A surface that mixes acidic side chains, hydrophobic patches and exposed backbone asks a binder to do several kinds of chemistry in a small space. The site on this DUF503 domain-containing protein from Thermotogota posed that problem across a helix and a neighboring strand: how to cover nonpolar groups without burying nearby charges unpaired.

Target sequence: MNKPVCCKYEVTLRVDGLFSLKSKRSLVGRLKTVLGTRWKVCVCESHRQDDLKYIGLTIAYLASTRNQAEDILHRLGVALEEESNGIIESSELSTC

Starting nanobody (VHH): QVQLQESGGGLVQAGGSLRLSCTYSGQVSSIFGLGWFRQAPGKERETVATISRILGTTQYADAVKGRFTISRDNAKDTVYLEMNSLKPEDTAVYYCASQRIASRSDTFDNWGQGTQVTVSS

Structure prediction before any mutation:
Amino acid sequence: MNKPVCCKYEVTLRVDGLFSLKSKRSLVGRLKTVLGTRWKVCVCESHRQDDLKYIGLTIAYLASTRNQAEDILHRLGVALEEESNGIIESSELSTC
Amino acid sequence: QVQLQESGGGLVQAGGSLRLSCTYSGQVSSIFGLGWFRQAPGKERETVATISRILGTTQYADAVKGRFTISRDNAKDTVYLEMNSLKPEDTAVYYCASQRIASRSDTFDNWGQGTQVTVSS
């Protein structure tokens, strides 16, 4: 398959050590900036907005192949855990 | 965490076939990849085949290409290894393993107990 793949990555991160929604909003902002500038992906906070223990993101990106789509997914996962000091509890990728 | 359980191993004659199964449970949504690995006596454990959980992307060791097929059934949370044209060199303990979404490249974090495959000449 040589056609581009449109990807929607839904991820739930568990993050300890956030003590206010202001602190969480700051972390979410940093994650969105890093992913948007370094990875050229679109990011929004899509769930768990009021939960201090979790960050819920939806990430959209294009890939040239299915192999690249999954390579990007894996590298985004590593980056998310490194930048947040959190643990991904759920990852789901859908193609559109 | 993720728990893995293999089945389907056994004794088979050269040229024969076996199908290994591995069921996984627990935090399934955190799995990026699944794989089959093997370790023969006195040798290091080696990759046999891997498959991604979501898109089903596969990779195979050169030694098994064309003879082995990895597949998964997400409805049953099960990964399979179909082994055809078996050779005595395929004799090993076969392990199922899973890789978390954020694990470093080629790192599998959770392992089954293994199932013995013996190929007699």
């Amino acid at each position: 398959m040589n056609k581009p793949v449109c990807c929607k990555y839904e991820v739930t991160l568990r993050v300890d050590g956030l003590f206010s929604l202001k602190s969480k909003r700051s972390l979410v902002g940093r994650l969105k900036t890093v992913l948007g500038t370094r990875w050229k992906v679109c990011v929004c906070e899509s769930h768990r907005q009021d939960d201090l223990k979790y960050i819920g993101l939806t990430i959209a990106y294009l890939a040239s192949t299915r192999n690249q789509a999954e390579d990007i997914l894996h590298r985004l996962g590593v980056a998310l855990e490194e930048e947040s000091n959190g643990i991904i509890e759920s990852s789901e990728l859908s193609t559109c | 965490q993720v728990q893995l359980q293999e089945s389907g191993g056994g004794l088979v004659q050269a040229g024969g076939s076996l199908r290994l199964s591995c069921t996984y449970s627990g935090q399934v949504s955190s799995i990026f990849g699944l794989g089959w690995f093997r370790q023969a006596p006195g040798k290091e454990r080696e990759t046999v085949a891997t498959i991604s959980r979501i898109l089903g992307t596969t990779q195979y060791a050169d030694a098994v290409k064309g003879r082995f097929t990895i597949s998964r059934d997400n409805a049953k949370d099960t990964v399979y290894l179909e082994m055809n044209s078996l050779k005595p060199e395929d004799t090993a303990v076969y392990y199922c393993a899973s890789q978390r979404i954020a694990s470093r490249s080629d790192t599998f974090d959770n392992w089954g107990q293994g199932t013995q495959v013996t190929v007699s000449s």

All structures and binding effects here were computed, and none was measured. Numbering runs sequentially along each chain rather than following an antibody scheme.

In the starting model, the nanobody's CDR1 loop paired its backbone with target Ser91. CDR2 gathered around target Glu70, Glu92 and Leu93, while CDR3 covered target Leu73 and Ile88 and reached Glu81 and Glu82 with arginines. Each new design was made from, and compared with, the best so far, called the working design.

## Design 1: p.Ile101Glu

The CDR3 substitution p.Ile101Glu sharply decreased predicted affinity. Ile101 had rested against target Leu73, Ile88 and Ser91, whereas the variant could not be placed reliably on the target. A carboxylate is costly to strip of water, and this largely nonpolar spot probably offered nothing in return. The starting sequence remained the working design.

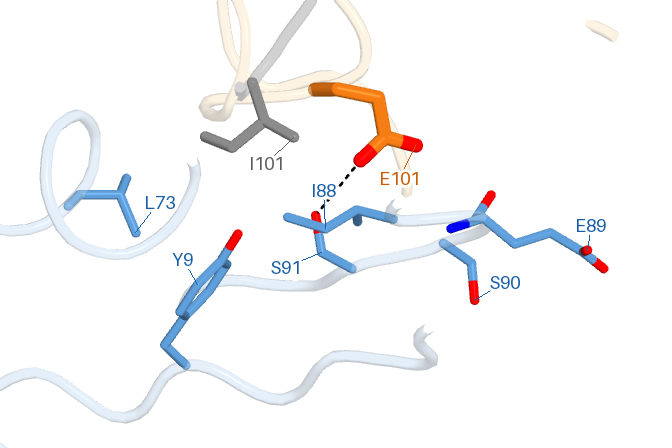
Substitution p.Ile101Glu near target Leu73, Ile88 and Ser91, with the old side chain gray, the new one orange and target residues blue. The close-ups each come from a single predicted structure, whose polar contacts are dashed; the text counts only contacts that most of the models share.

## Design 2: p.Ser29Leu and p.Ile101Val

With p.Ser29Leu in CDR1 and p.Ile101Val in CDR3, computed binding went up. Leu29 kept the serine's contact with target Ser90 and its backbone hydrogen bond to Ser91. The shorter Val101 still touched target Ile88 and Ser91 but no longer reached Leu73. These contacts did not explain the gain, and neither substitution could be credited alone. Both were carried forward.

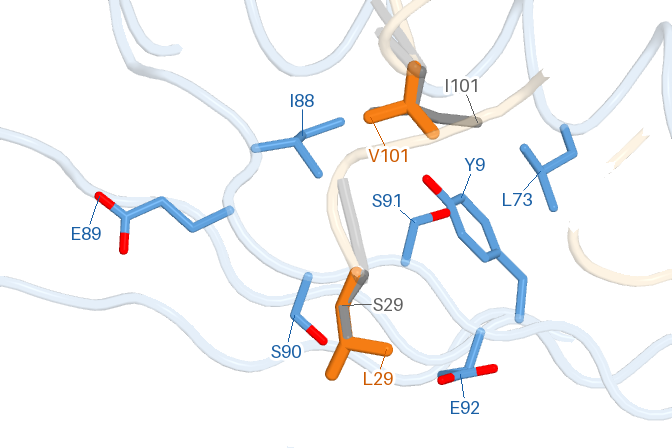
Substitutions p.Ser29Leu and p.Ile101Val beside target Leu73 and the strand from Ile88 to Glu92.

## Design 3: p.Ser30Pro and p.Arg53Trp

The calculation disfavored p.Ser30Pro in CDR1 combined with p.Arg53Trp in CDR2. Arg53 had formed a salt bridge with target Glu92 and a hydrogen bond to the Ser91 backbone; tryptophan found no lasting partner. Pro30 touched more of the target strand than serine had, but neighboring Leu29 shifted and lost its backbone pairing, and binder Arg100 lost its bond to target Ile88. The added packing apparently could not repay these polar losses.

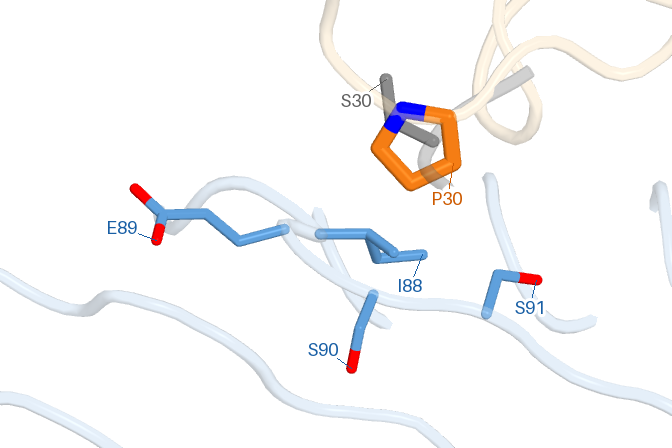
Substitution p.Ser30Pro against target Ile88, Glu89, Ser90 and Ser91.

## Design 4: p.Ile54Phe

Predicted affinity increased with p.Ile54Phe in CDR2. Isoleucine had touched target Glu92 and Leu93, and phenylalanine extended that reach to Leu73 and Ser91. The broad ring probably filled space between helix and strand, outweighing the packing lost at binder Ser30 and Val101. Phe54 joined the working design.

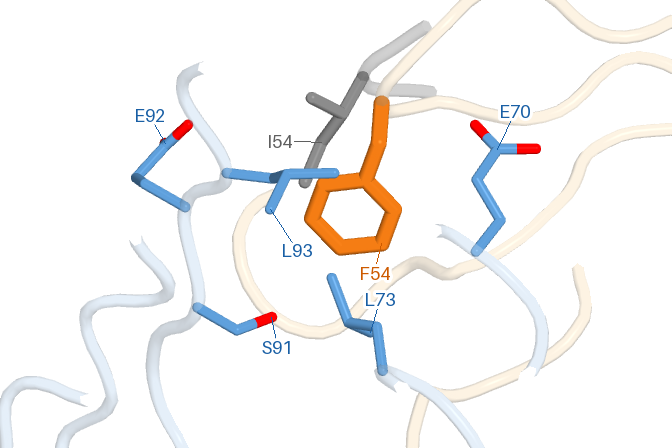
Substitution p.Ile54Phe among target Leu73, Ser91, Glu92 and Leu93.

## Design 5: p.Ser103Pro

The design carrying p.Ser103Pro in CDR3 was expected to be a weaker binder. A hydrogen bond from the Ser103 backbone to target His74 gave way to simple packing. Proline lacks an amide hydrogen and restricts the backbone, and either property could have cost that bond.

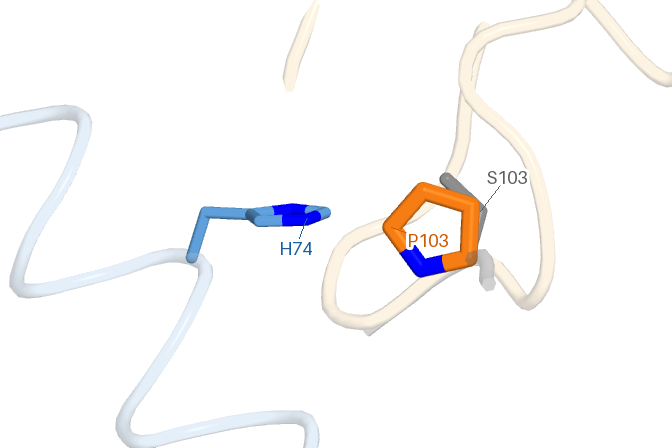
Substitution p.Ser103Pro next to target His74.

## Design 6: p.Arg53Tyr and p.Leu55Trp

Together, the CDR2 substitutions p.Arg53Tyr and p.Leu55Trp were inferior by the score. Trp55 retained leucine's packing against target Arg66, Glu70 and Leu93 and spread onto Val5, Ala69, Ser94 and Thr95, though the backbone bond to Arg66 disappeared. Tyr53 replaced none of arginine's bonds to target Ser91 and Glu92. That loss may have outweighed the larger footprint, but the pairing left tryptophan's own effect unknown.

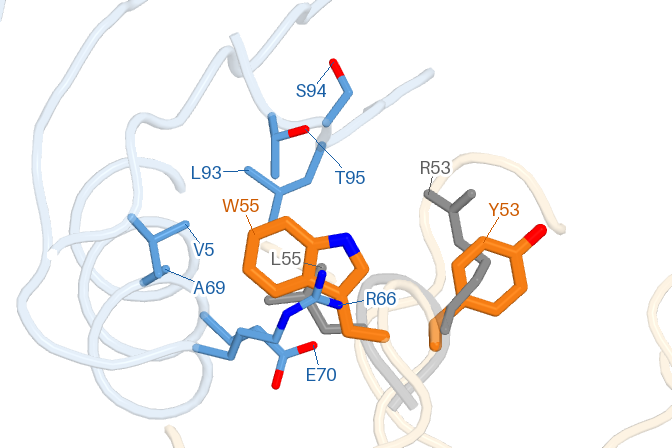
Substitutions p.Leu55Trp and p.Arg53Tyr with target Arg66, Glu70, Leu93 and Thr95.

## Design 7: p.Leu55Phe

On its own, p.Leu55Phe in CDR2 was favored by the calculation. The ring kept the packing against target Arg66, Glu70 and Leu93 and added Thr95, while binder Phe54 gained contact with target Glu70. The backbone bond to Glu70 survived, although the one to Arg66 did not. Adjacent aromatic rings plausibly covered this surface more fully, including the nonpolar stems of its charged residues. The working design now included Phe55.

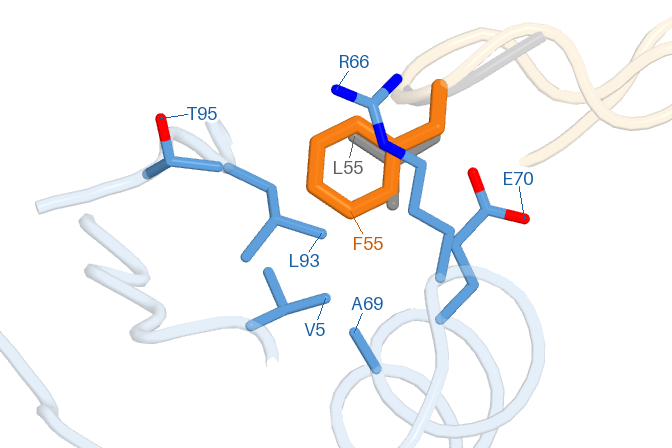
Substitution p.Leu55Phe among target Arg66, Glu70, Leu93 and Thr95.

## Design 8: p.Arg100Leu

Computed binding went down with p.Arg100Leu in CDR3. Arginine had linked the target's helix and strand through a salt bridge to Glu81 and a hydrogen bond to the Ile88 backbone. Leucine could make neither and only grazed target His74. Binder Val101 moved from target Ile88 toward Leu73 and His74, suggesting that arginine had also positioned the loop.

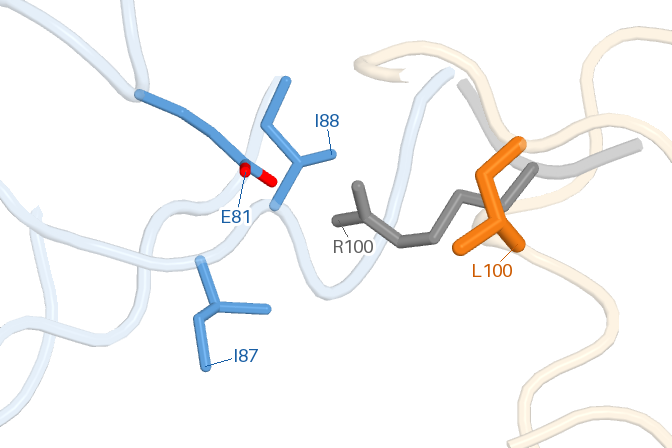
Substitution p.Arg100Leu near target Glu81, Ile87 and Ile88.

## Design 9: p.Ser103Val

Introducing p.Ser103Val in CDR3 left predicted affinity about the same. The hydrogen bond to target His74 persisted, as it came from the backbone, so the serine hydroxyl appeared dispensable. The working design kept Ser103.

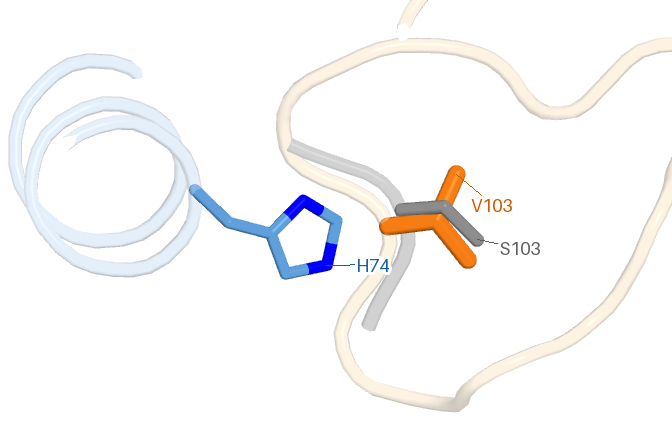
Substitution p.Ser103Val beside target His74.

## Design 10: p.Arg100Lys

The CDR3 substitution p.Arg100Lys decreased predicted affinity. Despite its positive charge, lysine lost both the salt bridge to target Glu81 and the bond to Ile88, and binder Val101 shifted much as it had with Leu100. Charge alone seemed insufficient: arginine's flat guanidinium group can donate hydrogen bonds to well-separated partners that lysine's single amine may not span.

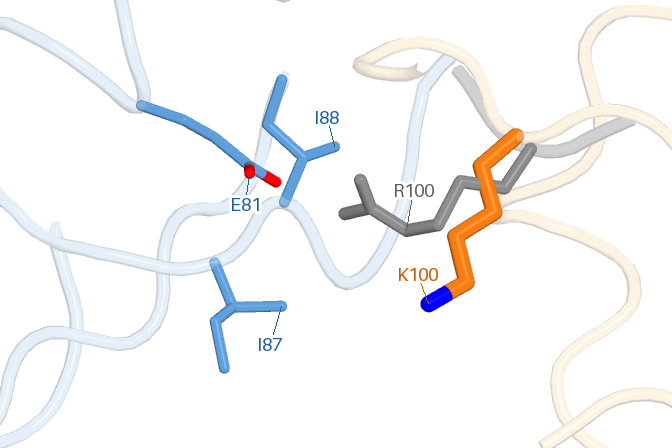
Substitution p.Arg100Lys with target Glu81, Ile87 and Ile88.

## Design 11: p.Ala102Thr

The calculation had no clear preference for or against p.Ala102Thr in CDR3. Threonine preserved alanine's contacts with target Gly77, Val78 and Glu81 and added a hydrogen bond to Glu81. Meanwhile, binder Arg104 lost its salt bridge to target Glu82, so gain and loss may have canceled. Ala102 stayed.

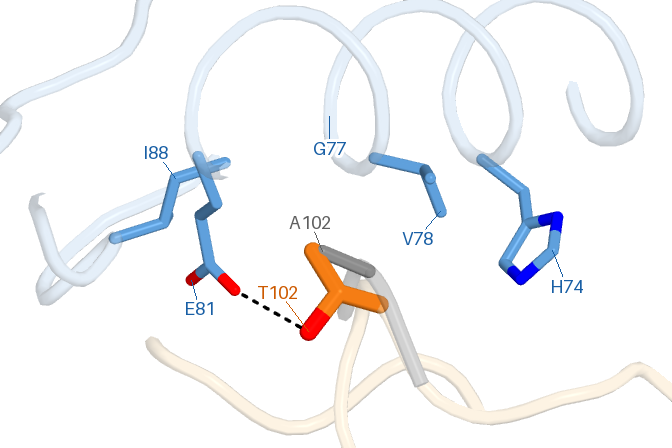
Substitution p.Ala102Thr against target Gly77, Val78 and Glu81.

## Design 12: p.Arg104Lys

With p.Arg104Lys in CDR3, computed binding was essentially unchanged. Arginine had leaned on target Val78 and formed a salt bridge with Glu82, whereas lysine simply lay against Glu82. This bridge appeared to matter less than the bonds made by binder Arg100, where the same exchange had been costly. The substitution was not kept.

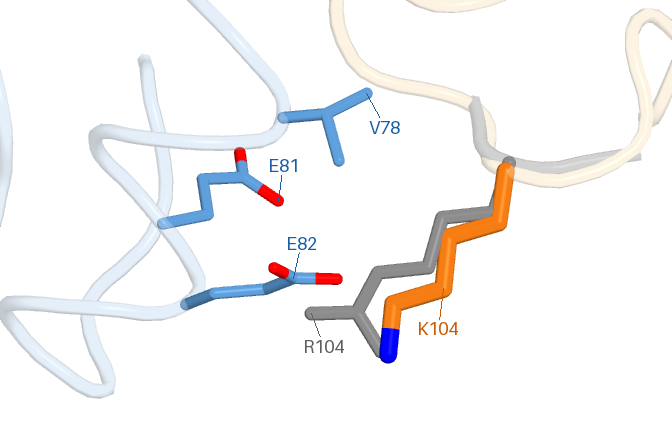
Substitution p.Arg104Lys near target Val78, Glu81 and Glu82.

## Design 13: p.Arg53Tyr and p.Thr57Ile

Pairing p.Arg53Tyr with p.Thr57Ile in CDR2 gave a design expected to bind more weakly. Tyr53 again failed to engage target Ser91 and Glu92. Ile57 traded threonine's hydrogen bond to target Glu70 for packing against Arg66 and Asn67, and binder Phe54, Ala102 and Arg104 also lost contacts. Each substitution removed a partner for a target glutamate, so either could have contributed.

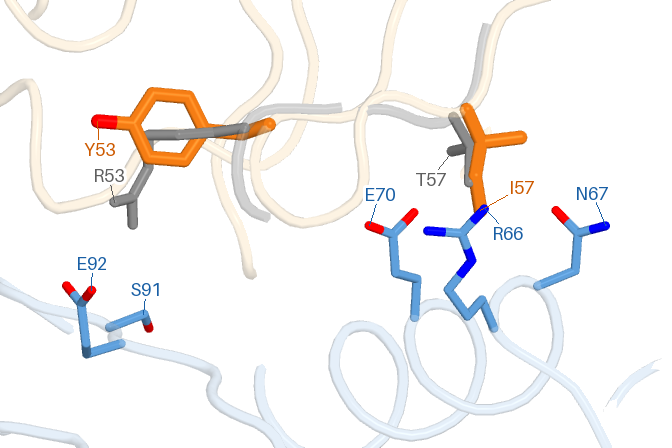
Substitutions p.Thr57Ile and p.Arg53Tyr with target Arg66, Asn67, Glu70, Ser91 and Glu92.

## Design 14: p.Ser103Asp

The design with p.Ser103Asp in CDR3 was inferior by the score. Its backbone bond to target His74 remained, though binder Ala102 lost touch with target Val78. Since valine had been tolerated here, charge was a likelier cause than size: aspartate may have been repelled by the glutamate-rich helix.

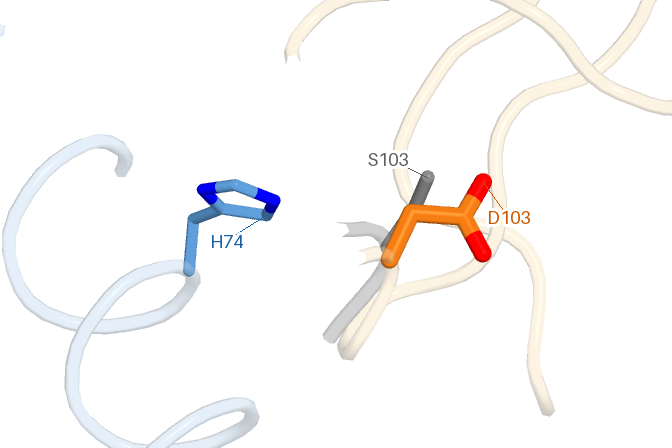
Substitution p.Ser103Asp next to target His74.

## Design 15: p.Gln27Ala and p.Ala102Leu

Predicted affinity decreased steeply with p.Gln27Ala in CDR1 and p.Ala102Leu in CDR3. Position 27 gave up only a glancing contact with target Glu89. Leu102 left alanine's seat on target Gly77, Val78 and Glu81 for His74, and binder Phe32 and Phe54 lost some of their packing against the helix. Leucine was plausibly too bulky for that close approach, although its effect was not isolated.

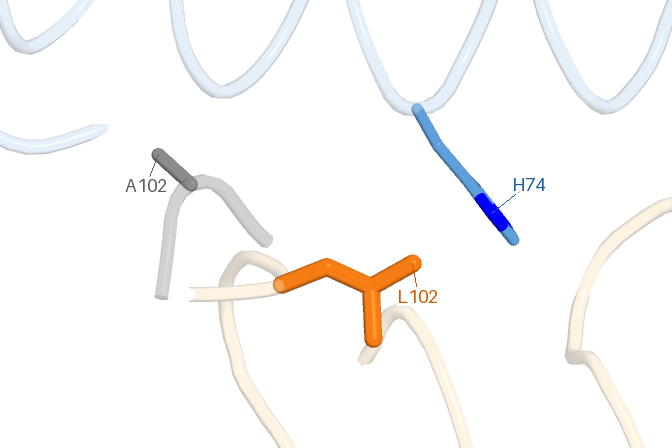
Substitution p.Ala102Leu near target His74, with the old binder laid onto the new pose.

## Design 16: p.Leu29Val

In CDR1, p.Leu29Val was disfavored by the calculation. Valine retained both the contact with target Ser90 and the backbone pairing with Ser91. Farther away, binder Val101 gained contact with target Ser91, and binder Ala102 lost target Val78. These small shifts offered no clear reason for the preference for leucine.

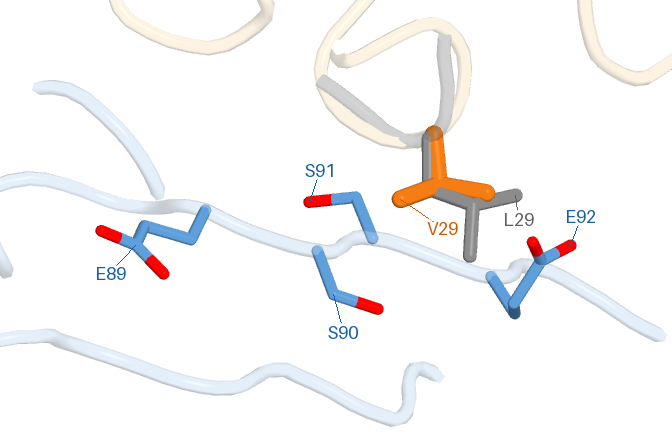
Substitution p.Leu29Val along target Glu89, Ser90, Ser91 and Glu92.

## Design 17: p.Ser30Asp and p.Phe55His

When p.Ser30Asp in CDR1 accompanied p.Phe55His in CDR2, computed binding went down sharply. No dependable binding arrangement emerged, leaving only the old contacts as clues. Ser30 had lain against target Glu89, where aspartate could face repulsion. Phe55 had covered a patch including target Leu93, which the smaller, more polar histidine might suit poorly. The two effects could not be separated.

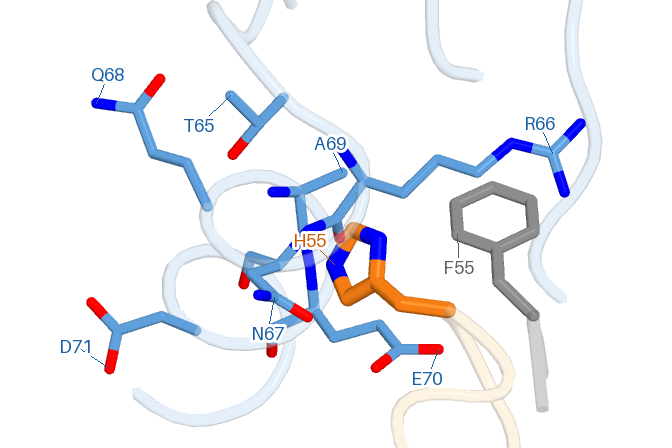
Substitution p.Phe55His near target Arg66, Ala69 and Glu70, with the variant laid onto the earlier design's pose.

## Design 18: p.Arg100Ala

The p.Arg100Ala design, altered in CDR3, was expected to be a much weaker binder. The bonds to target Glu81 and Ile88 vanished, binder Val101 left target Ile88, and binder Ala102 slipped off target Gly77 and Val78. This supported an anchoring role for arginine, though the contacts did not explain why alanine cost more than leucine or lysine.

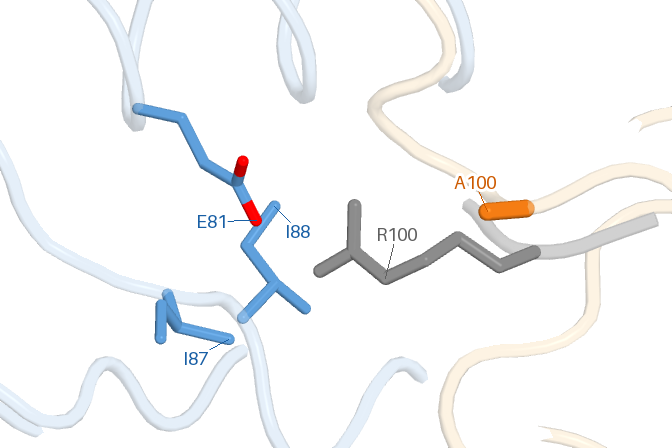
Substitution p.Arg100Ala beside target Glu81, Ile87 and Ile88.

## Design 19: p.Phe54Tyr and p.Ala102Pro

The combination of p.Phe54Tyr in CDR2 and p.Ala102Pro in CDR3 was strongly disfavored by the calculation. Tyr54 gained hydrogen bonds to target Ser91 but lost contact with Glu70, and Pro102 moved from target Gly77, Val78 and Glu81 to His74. The backbone bonds from binder Phe55 and Ser103 disappeared, as did the Arg104 salt bridge. Proline may have distorted CDR3, the tyrosine hydroxyl may have displaced CDR2, or both.

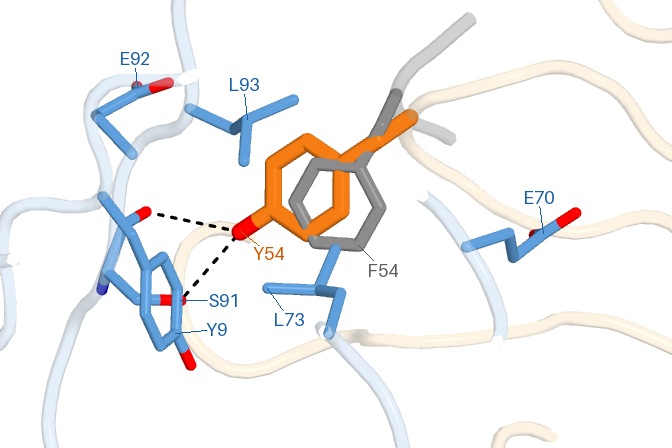
Substitution p.Phe54Tyr among target Glu70, Leu73, Ser91, Glu92 and Leu93.

## What the predictions favored

Design 7 was the overall best, carrying p.Ser29Leu, p.Ile54Phe, p.Leu55Phe and p.Ile101Val. It was far superior to the start by the score, and its interface was modelled with confidence.

Final sequence: QVQLQESGGGLVQAGGSLRLSCTYSGQVLSIFGLGWFRQAPGKERETVATISRFFGTTQYADAVKGRFTISRDNAKDTVYLEMNSLKPEDTAVYYCASQRVASRSDTFDNWGQGTQVTVSS

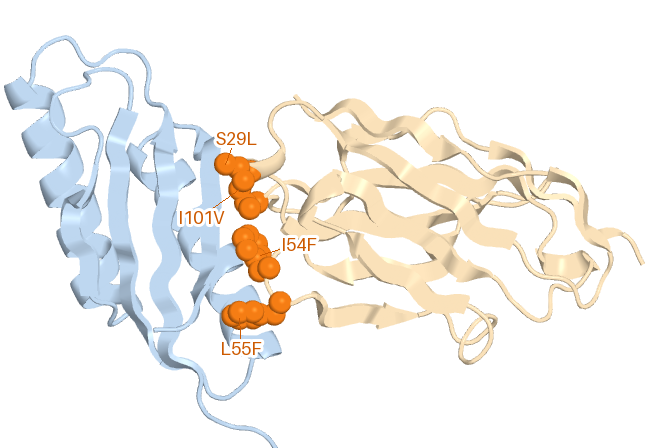
The final complex, with the target pale blue, the binder pale orange and side chains that differ from the start as orange spheres.

The predictions favored aromatic packing framed by well-placed polar bonds. Phenylalanines at binder positions 54 and 55 each helped individually, together covering the surface around target Leu73 and Leu93. Arg100, linking target Glu81 to the Ile88 backbone, outperformed every replacement tried, even lysine. Keeping binder Arg53 for target Glu92 and binder Thr57 for target Glu70 also looked preferable, though both were changed only in paired substitutions. Binder Phe32 and Ser52 contacted the helix as well but were never varied.

Elsewhere on the binder, the calculation favored leucine over valine at 29, a nonpolar side chain at 101, a small one such as alanine or threonine at 102, and a backbone at 103 able to bond with target His74. Position 104 accepted arginine or lysine. The main things to avoid were acidic residues facing this already acidic site, prolines in the contacting loops and, probably, bulk at 102. Among these, the evidence was firmest against Glu101, Asp103 and Pro103, each of which lowered predicted affinity on its own.